User: The target is a glycoside hydrolase family 68 protein from Lactobacillus helveticus, possibly a single domain of it.

Target sequence: MPVQNAKTGKVFNYKGYQLMIAMMGIPNQNDAHIYLLYNKYNDNNPDHWKCAGPIFGYNATSADQEWSGSATVNKYGSIQLFYTDVDTRKGTNHQKISIVNLKLKVNKKKNKIIITKRSNRHVLFEGDGKYYQTYKQWKDKNKGADNIAMRDAHVISVKGKRYLIFEASTGMANYQGADQIYKWQNYGGTAKEGIKNFLKITADRHDQSCYLG

Starting nanobody: QVQLVESGGGLVQAGGSLKVSCAASGRTDEINSMAWFRQAPGKEREFVSGINRGGSTNYADSVKGRFTISRDNTKNTVSLQMDSLKPEDTAVYYCAASSFVFLIFPYDDLYDYWGQGTQVTVSS

In silico complex, binder last:
């Protein structure tokens, strides 16, 4: 996932470098983590990509993982990473949407980028039993149409306004099923027209709900 | 291009009430979620309360039930009514704004615009 400009959504030119976040893990092992990759800006040779390392450090374990995410650079030069934060300690992949901020140092002479700071994590969304199902609520009420979700955050910008789009299971008064994906009322926020336009774009998706935040 | 100006700070006795306000000017189309933060001497800046354009609110646990955030979208102002004030509420109160439409973040790094702050002092 390329690191993008927060306002334009274009691939960010970080001091002459393009950046990528990549989820990495061994196939069939439940142990995935996000790494920062870099290459010179506009260099399309895949063999030239370098690794700045795992964003959450070399001591990360399978108990505390990072799945698919989205990263943007704000006007202050901070990299904002929105990601699927996974806790496996209770015998399930408990998913949350979380954020961290990163600072980098570039050594152009050595063609090297290092991560100098990572903020503390902050949970933005999780199954709270109000708008988003807990695992127990999902298990008790779901007809098996989909897995429990709180994942795959994307940041988009539309006319200077920023939105966070993610997948989540809801269970307020309504049961989750394929017929619910096209009902704008199942999407978060108050921007009714924006939600309706988004649903037109996603009309062929039958197994998931998207939420604006 | 966006300017946030706080007002209404002052000195008040413990148990009293105070209202602070924040007026936004300039390119206000980029102002969506708004929040109050505060910083006491020798402490880190902390989230107090936030509100989005739709009126959804969030409060720090330490102020919940005592403070009320409100917003006037026609005047581009946000206000914080502070009741049952305690000496621990003494701080500089900062107005902040974000380009995110719905999200009310308790982290200052996600806010694009900041005011200069207004002092609130609660005496015992």
């Amino acid at each position: 996932m390329p690191v993008q400009n927060a306002k334009t959504g274009k691939v960010f030119n970080y001091k002459g470098y393009q950046l990528m976040i990549a989820m990495m893990g061994i196939p069939n092992q439940n142990d995935a983590h996000i790494y920062l990759l870099y290459n010179k800006y506009n260099d399309n040779n895949p063999d030239h990509w370098k690794c700045a390392g795992p964003i959450f450090g070399y001591n990360a374990t399978s108990a505390d993982q990072e799945w698919s995410g989205s990263a943007t650079v704000n006007k202050y030069g901070s990299i904002q990473l929105f990601y699927t934060d996974v806790d496996t300690r209770k015998g399930t992949n408990h998913q949350k949407i979380s954020i961290v901020n990163l600072k980098l140092k570039v050594n152009k002479k050595k063609n090297k980028i290092i991560i100098t700071k990572r903020s503390n994590r902050h949970v933005l969304f999780e199954g709270d039993g109000k708008y988003y199902q807990t695992y127990k609520q999902w298990k008790d009420k779901n007809k098996g149409a989909d897995n429990i979700a709180m994942r795959d955050a994307h940041v988009i910008s539309v006319k200077g306004k920023r939105y966070l789009i993610f997948e989540a299971s809801t269970g307020m008064a309504n049961y989750q099923g394929a017929d619910q994906i096209y009902k704008w009322q199942n999407y978060g926020g108050t921007a009714k027209e924006g939600i309706k336009n988004f649903l037109k774009i996603t009309a062929d998706r039958h197994d998931q709900s998207c939420y604006l935040g | 291009q966006v300017q946030l100006v706080e007002s209404g700070g002052g000195l008040v006795q413990a148990g009293g009430s105070l209202k602070v306000s924040c007026a936004a000017s300039g390119r206000t189309d980029e102002i969506n979620s708004m929040a109050w933060f505060r910083q006491a001497p020798g402490k880190e800046r902390e989230f107090v309360s936030g509100i989005n354009r739709g009126g959804s609110t969030n409060y720090a646990d330490s102020v919940k039930g005592r403070f009320t955030i409100s917003r006037d979208n026609t005047k581009n102002t946000v206000s914080l009514q502070m009741d049952s004030l305690k000496p621990e509420d003494t701080a500089v109160y900062y107005c902040a704004a974000s380009s995110f439409v719905f999200l009310i973040f308790p982290y200052d790094d996600l806010y694009d615009y900041w005011g200069q702050g207004t002092q609130v002092t609660v005496s015992s």

Expert: All structures and binding outcomes here are computed predictions, not laboratory measurements.

User: What does the first trial, p.Ser99Gln + p.Phe105Gly in the nanobody's CDR3, do?

Expert: It scores far below the starting design. Ser99 pairs backbone to backbone with target Arg162, and Phe105 rests against target Leu124. The variant has no reliable placement. Glycine removes a hydrophobic ring and loosens the loop, a plausible cause, though neither swap is isolated.

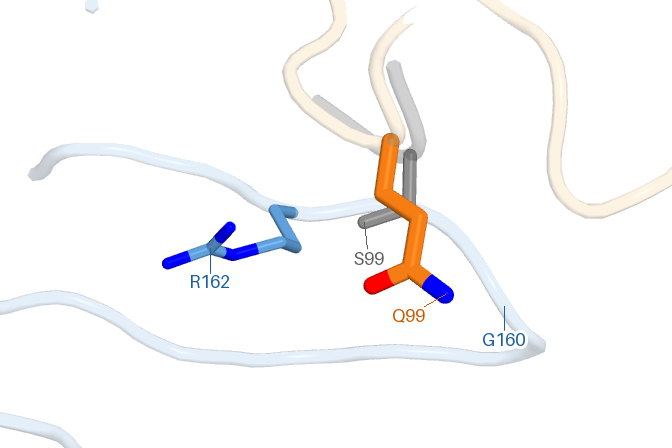
The swap p.Ser99Gln near target Gly160 and Arg162, with the old side chain gray, the new one orange and target residues blue. These views use one predicted model apiece and draw its polar contacts as dashes; the text counts only contacts that most of the models share.

User: What about p.Phe100Leu + p.Tyr107Phe, also in CDR3?

Expert: This pair is predicted to bind far worse. Phe100 sits among target Phe82, Val155, Arg162 and Tyr163, while Tyr107 touches and hydrogen-bonds to target His122. The swaps remove the former's ring and the latter's hydroxyl, and either loss could explain why the binding mode becomes uncertain.

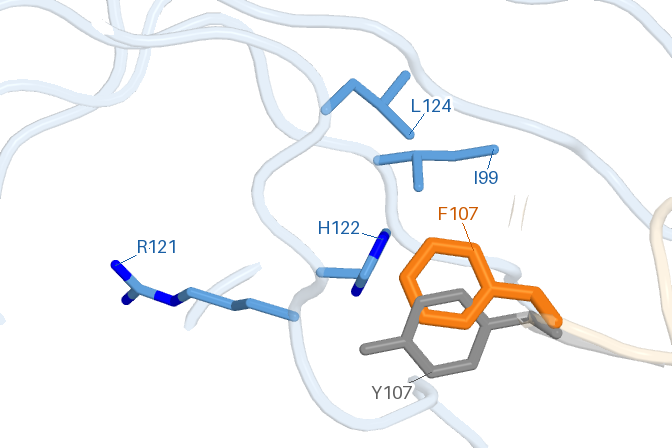
The swap p.Tyr107Phe, overlaid on the earlier pose, with target Ile99, Arg121, His122 and Leu124.

User: And p.Pro106Tyr alone?

Expert: It is expected to reduce affinity sharply. Pro106 makes no steady target contact, and the variant cannot be placed confidently, so contacts give no explanation. Proline restricts the backbone and may hold CDR3 in shape for its neighbours.

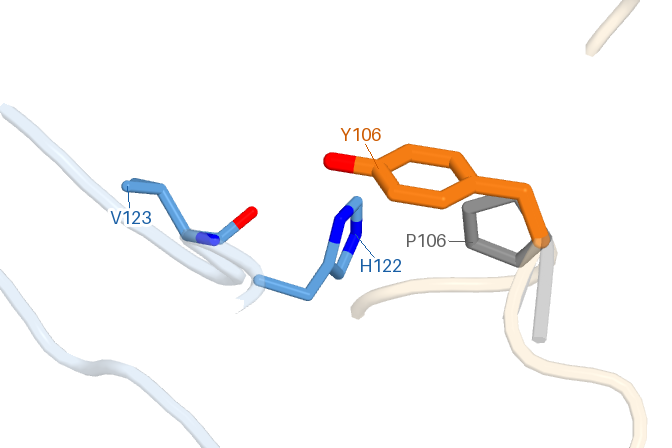
The swap p.Pro106Tyr, overlaid on the earlier pose, beside target His122 and Val123.

User: How does p.Asn32Leu + p.Phe100Leu fare?

Expert: It scores far below the start, which remains the current lead. Asn32 in CDR1 hydrogen-bonds to target Lys161, something a leucine side chain cannot do, and the binder also loses the Phe100 ring. No dependable complex emerges, and either swap may be responsible.

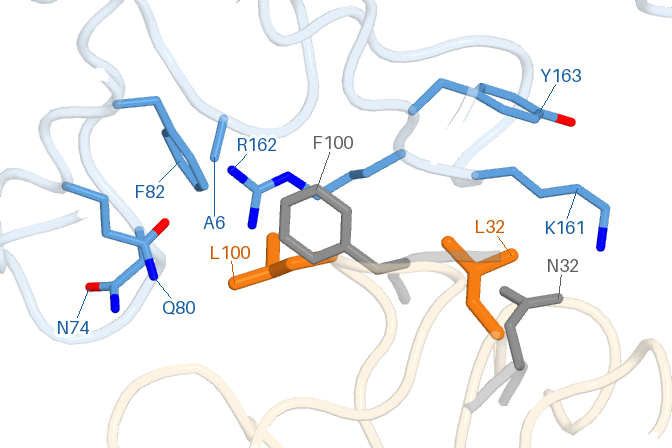
The swaps p.Asn32Leu + p.Phe100Leu, overlaid on the earlier pose, with target Phe82, Lys161, Arg162 and Tyr163.

User: What happens with p.Gly54His + p.Asp109Gly?

Expert: The design is predicted to bind better and becomes the current lead. In CDR2, Gly54 only grazes target Thr190, whereas His54 rests against target Gly194. In CDR3, Asp109 merely brushes target Asn74, Gln80 and Asn101, whereas Gly109 makes backbone hydrogen bonds to the latter two.

Elsewhere, binder Tyr107 gains packing and a hydrogen bond with target Asn101, and binder Ser99 trades packing on target Arg162 for a hydrogen bond. Binder Leu110 and Asp112 lose contact with target Ile99 and Tyr76, respectively. Glycine may let the loop settle closer, but this trial cannot divide the credit.

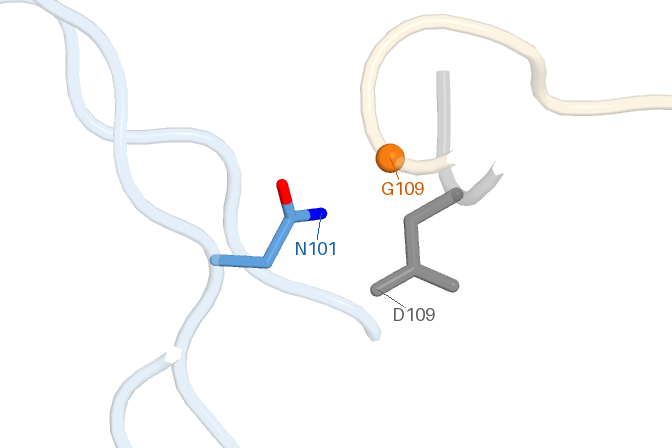
The swap p.Asp109Gly beside target Asn101.

User: What about p.Phe102Leu + p.Gly109Asp?

Expert: Together they are expected to reduce affinity. Phe102 in CDR3 lies on a largely hydrophobic patch of target Tyr163, Ala191, Gly194, Ile195, Phe198 and Leu212, while the smaller leucine just reaches Ala191. The restored Asp109 still hydrogen-bonds to target Gln80 and Asn101, but binder Tyr107 loses hold of Asn101. Binder Asp112 gains backbone bonds to target Lys75 and Tyr76, apparently too little compensation. Lost aromatic packing is a likely contributor, though not an isolated one.

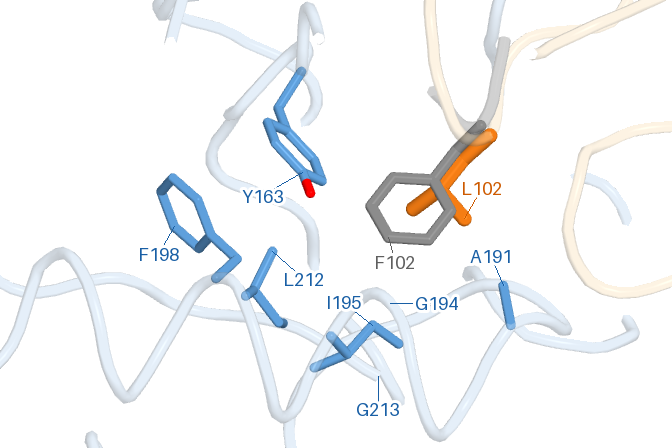
The swap p.Phe102Leu with target Tyr163, Ala191, Ile195, Phe198 and Leu212.

User: How does p.Tyr111Arg do?

Expert: It scores far below the current lead. Tyr111 hardly meets target Gln80, and the variant's placement is unresolved, so direct contacts explain little. The ring may support CDR3's own fold in a way that flexible, charged arginine cannot.

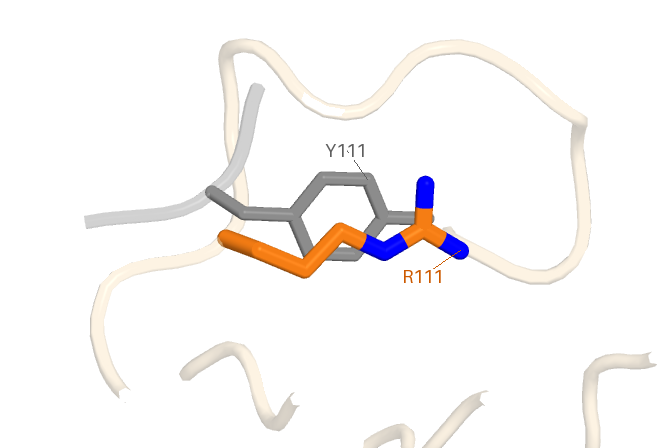
The swap p.Tyr111Arg, with no target residue near enough to draw.

User: And p.Phe100Leu + p.Gly109Tyr?

Expert: Predicted binding is far worse, with no trustworthy arrangement of the partners. Leucine replaces the ring that lies against target Phe82 and Tyr163. Tyrosine adds bulk where the binder's backbone approaches target Gln80 and Asn101. Either could disturb the fit.

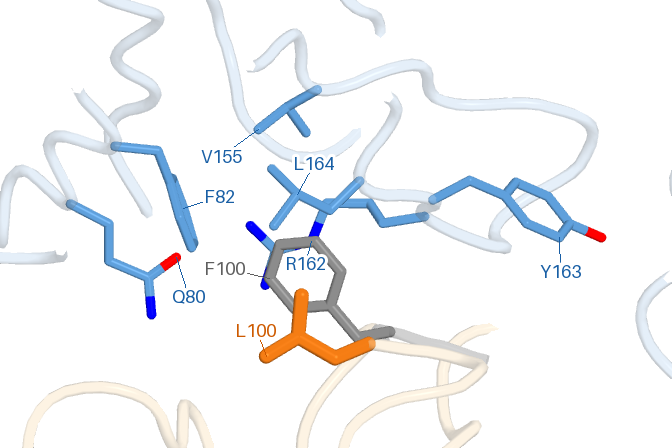
The swap p.Phe100Leu, overlaid on the earlier pose, among target Phe82, Val155, Arg162 and Tyr163.

User: What comes of p.Phe100Ile + p.Tyr107Leu?

Expert: This trial is expected to reduce affinity greatly. In the current lead, Tyr107 lies against target Ile99, Asn101 and His122 and hydrogen-bonds to target Asn101 and Ser119. Leucine offers neither ring nor hydroxyl, and branched isoleucine lacks Phe100's flat face. The new contacts are uncertain, but hydrophobicity alone seems insufficient at one or both sites.

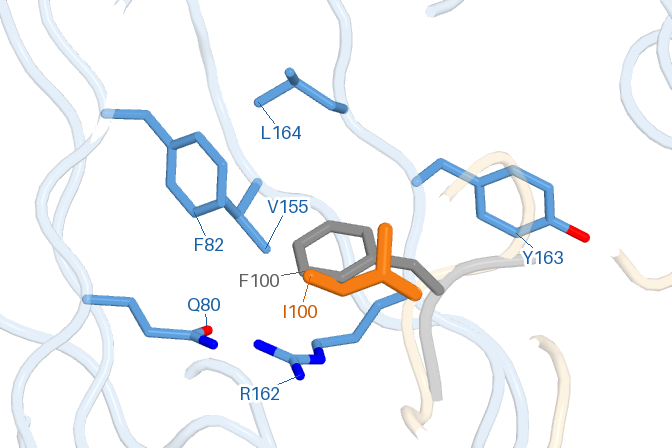
The swap p.Phe100Ile, overlaid on the earlier pose, with target Phe82, Arg162, Tyr163 and Leu164.

User: And p.Asp29Asn + p.Phe100Ile?

Expert: It also scores far below the current lead. Asp29 in CDR1 only skims target Gly160, while Phe100 is closely surrounded by target residues. That makes the lost ring the likelier cause, although the variant has no clear placement and removing the charge could matter too.

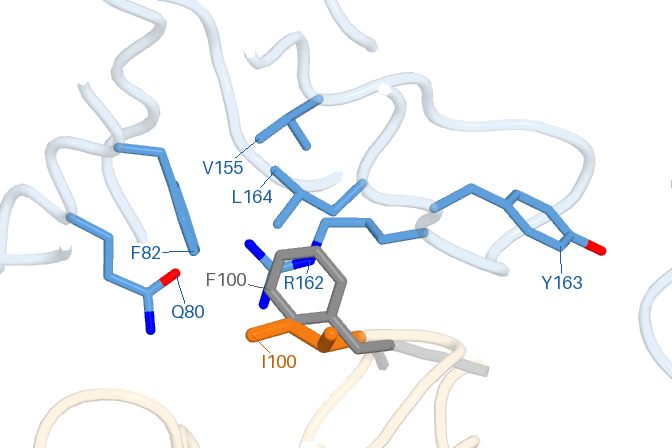
The swap p.Phe100Ile, overlaid on the earlier pose, near target Gln80, Phe82, Val155 and Arg162.

User: What does p.Ser99Gln + p.Ile104Val do?

Expert: It is expected to enhance affinity, and both swaps join the current lead. Gln99 keeps serine's backbone pairing and hydrogen bond with target Arg162 and adds packing against it, plausibly through its longer reach. Neither isoleucine nor valine at binder position 104 steadily touches the target, though an indirect effect is possible. Binder His54 gains contact with target Ala191, and binder Asp112 loses a hydrogen bond to target Asn74.

Since glutamine is accommodated here, p.Phe105Gly looks the more probable cause of the first trial's drop.

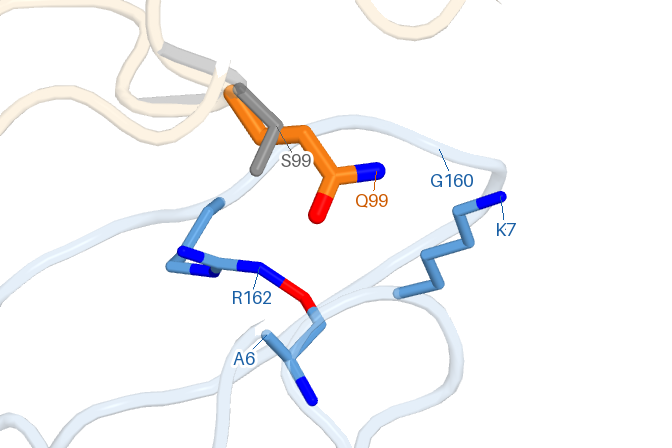
The swap p.Ser99Gln with target Ala6, Lys7, Gly160 and Arg162.

User: How about p.Gly109Phe + p.Tyr111Gly?

Expert: The variant is predicted to bind far worse. It cannot be positioned with confidence. A ring might crowd the backbone bonds from binder position 109 to target Gln80 and Asn101, while removing Tyr111 might unsettle the loop. Both ideas fit earlier trials, but the effects are not separated.

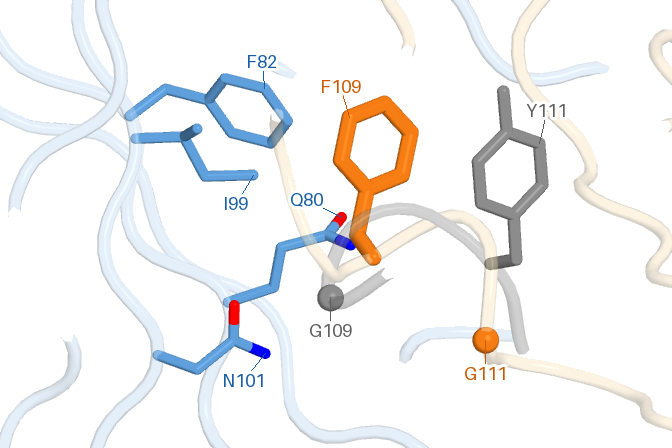
The swaps p.Gly109Phe + p.Tyr111Gly, overlaid on the earlier pose, with target Gln80, Phe82, Ile99 and Asn101.

User: What about p.Arg53Ser in CDR2?

Expert: It scores above the current lead and takes its place. Arg53 puts a positive charge near target Lys161, which is also positive. Small, neutral serine makes no lasting contact, so relief of repulsion is the likely benefit, even though binder Phe102 loses its contact with target Ile195.

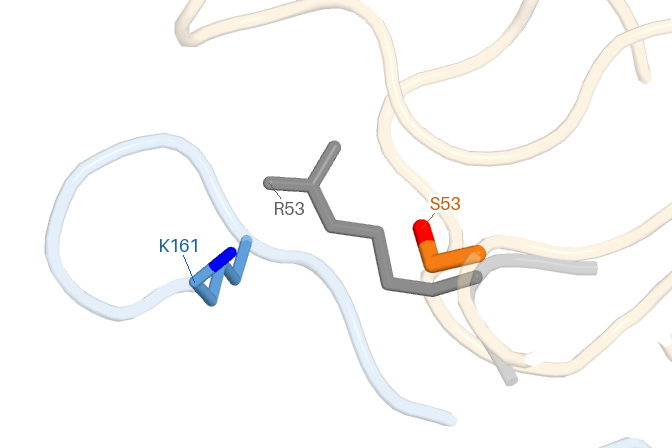
The swap p.Arg53Ser near target Lys161.

User: And p.His54Phe + p.Val101Tyr?

Expert: That pair is predicted to bind worse. His54 has no steady partner in the current lead, whereas Phe54 lies against target Ala191, Glu193 and Gly194. Tyr101 retains valine's packing with target Lys161 and Tyr163 and its backbone pairing with target Arg162, and binder Phe102 regains target Ile195. These added contacts do not explain the decline, though the larger side chains might introduce strain.

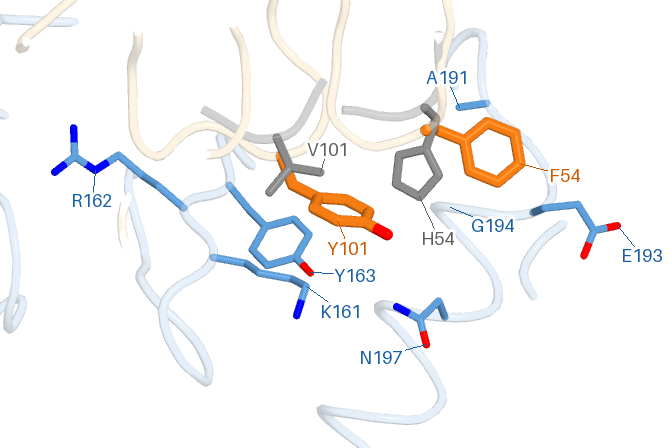
The swaps p.His54Phe + p.Val101Tyr with target Lys161, Tyr163, Ala191, Glu193 and Gly194.

User: What does p.Phe100Tyr do alone?

Expert: It is expected to reduce affinity. Phe100 now contacts target Phe82, Arg162, Tyr163 and Leu164. Tyrosine keeps the first two and adds packing and a hydrogen bond with target Gln80, but loses Tyr163 and Leu164. Accommodating the hydroxyl may draw the ring out of its hydrophobic seat.

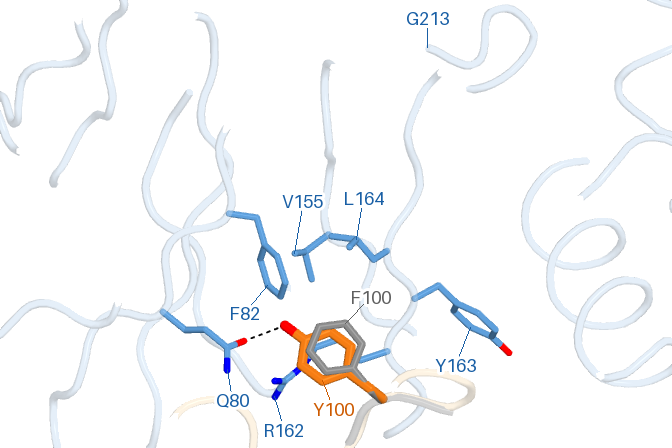
The swap p.Phe100Tyr among target Gln80, Phe82, Arg162, Tyr163 and Leu164.

User: And p.Phe100Leu alone?

Expert: It scores far below the current lead. Phenylalanine's close packing gives way to a complex with no well-defined arrangement. This isolates a swap previously seen only in pairs and suggests it could account for those drops by itself. Alongside tyrosine's milder penalty, it points to a need for an aromatic ring.

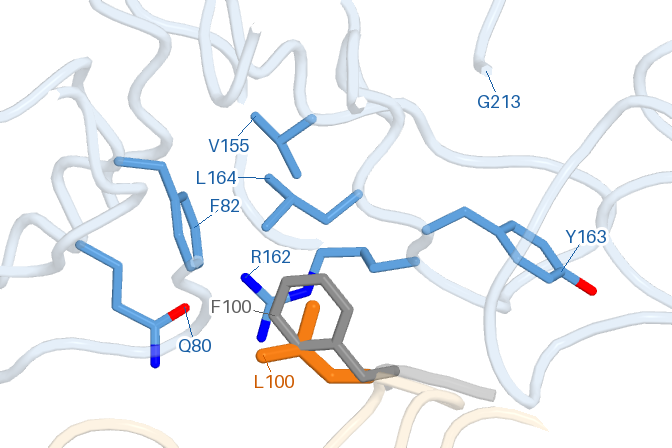
The swap p.Phe100Leu among target Phe82, Val155, Arg162, Tyr163 and Leu164.

User: What happens with p.His54Gly?

Expert: Predicted binding is about the same, and the current lead keeps histidine. Neither residue holds a steady target contact. This suggests that p.Asp109Gly supplies the gain in their shared trial, although the surrounding sequence now differs.

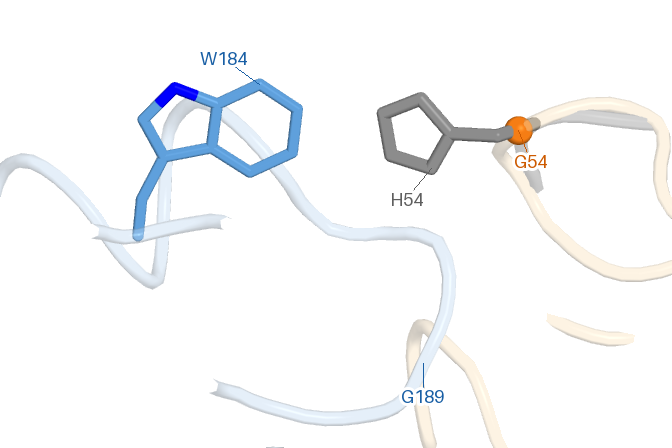
The swap p.His54Gly with target Trp184 and Gly189.

User: Which design is best overall?

Expert: It carries p.Arg53Ser + p.Gly54His + p.Ser99Gln + p.Ile104Val + p.Asp109Gly and is predicted to bind far better than the start, with moderate confidence in the modelled interface.

Final sequence: QVQLVESGGGLVQAGGSLKVSCAASGRTDEINSMAWFRQAPGKEREFVSGINSHGSTNYADSVKGRFTISRDNTKNTVSLQMDSLKPEDTAVYYCAASQFVFLVFPYDGLYDYWGQGTQVTVSS

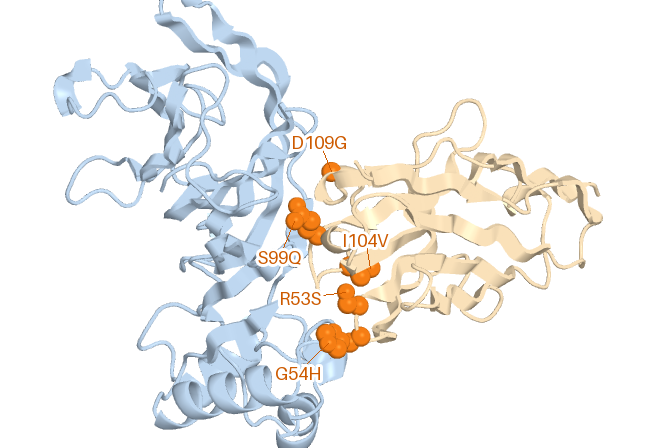
The whole final complex, with the target pale blue, the binder pale orange and side chains that differ from the start as orange spheres.

User: What does this target want from a binder?

Expert: The predictions favor an interface carried by CDR3. Binder Gln99 and Val101 pair with the backbone of target Arg162. Between them, phenylalanine at 100 is the clearest preference, fitting against target Phe82, Tyr163 and Leu164. Paired swaps also support rings at binder positions 102 and 105 for hydrophobic packing, tyrosine at 107 for packing and hydrogen bonds, and glycine at 109 beside target Gln80 and Asn101. In CDR1, Glu30 adds a salt bridge to target Lys7, though no trial tests it.

They also favor a small, neutral residue at binder position 53 and keeping Pro106 and Tyr111 despite their scant target contact. They disfavor positive charge near target Lys161, aliphatic residues or an added hydroxyl at binder position 100 and, less certainly, extra bulk at 109 or at 54 and 101 together.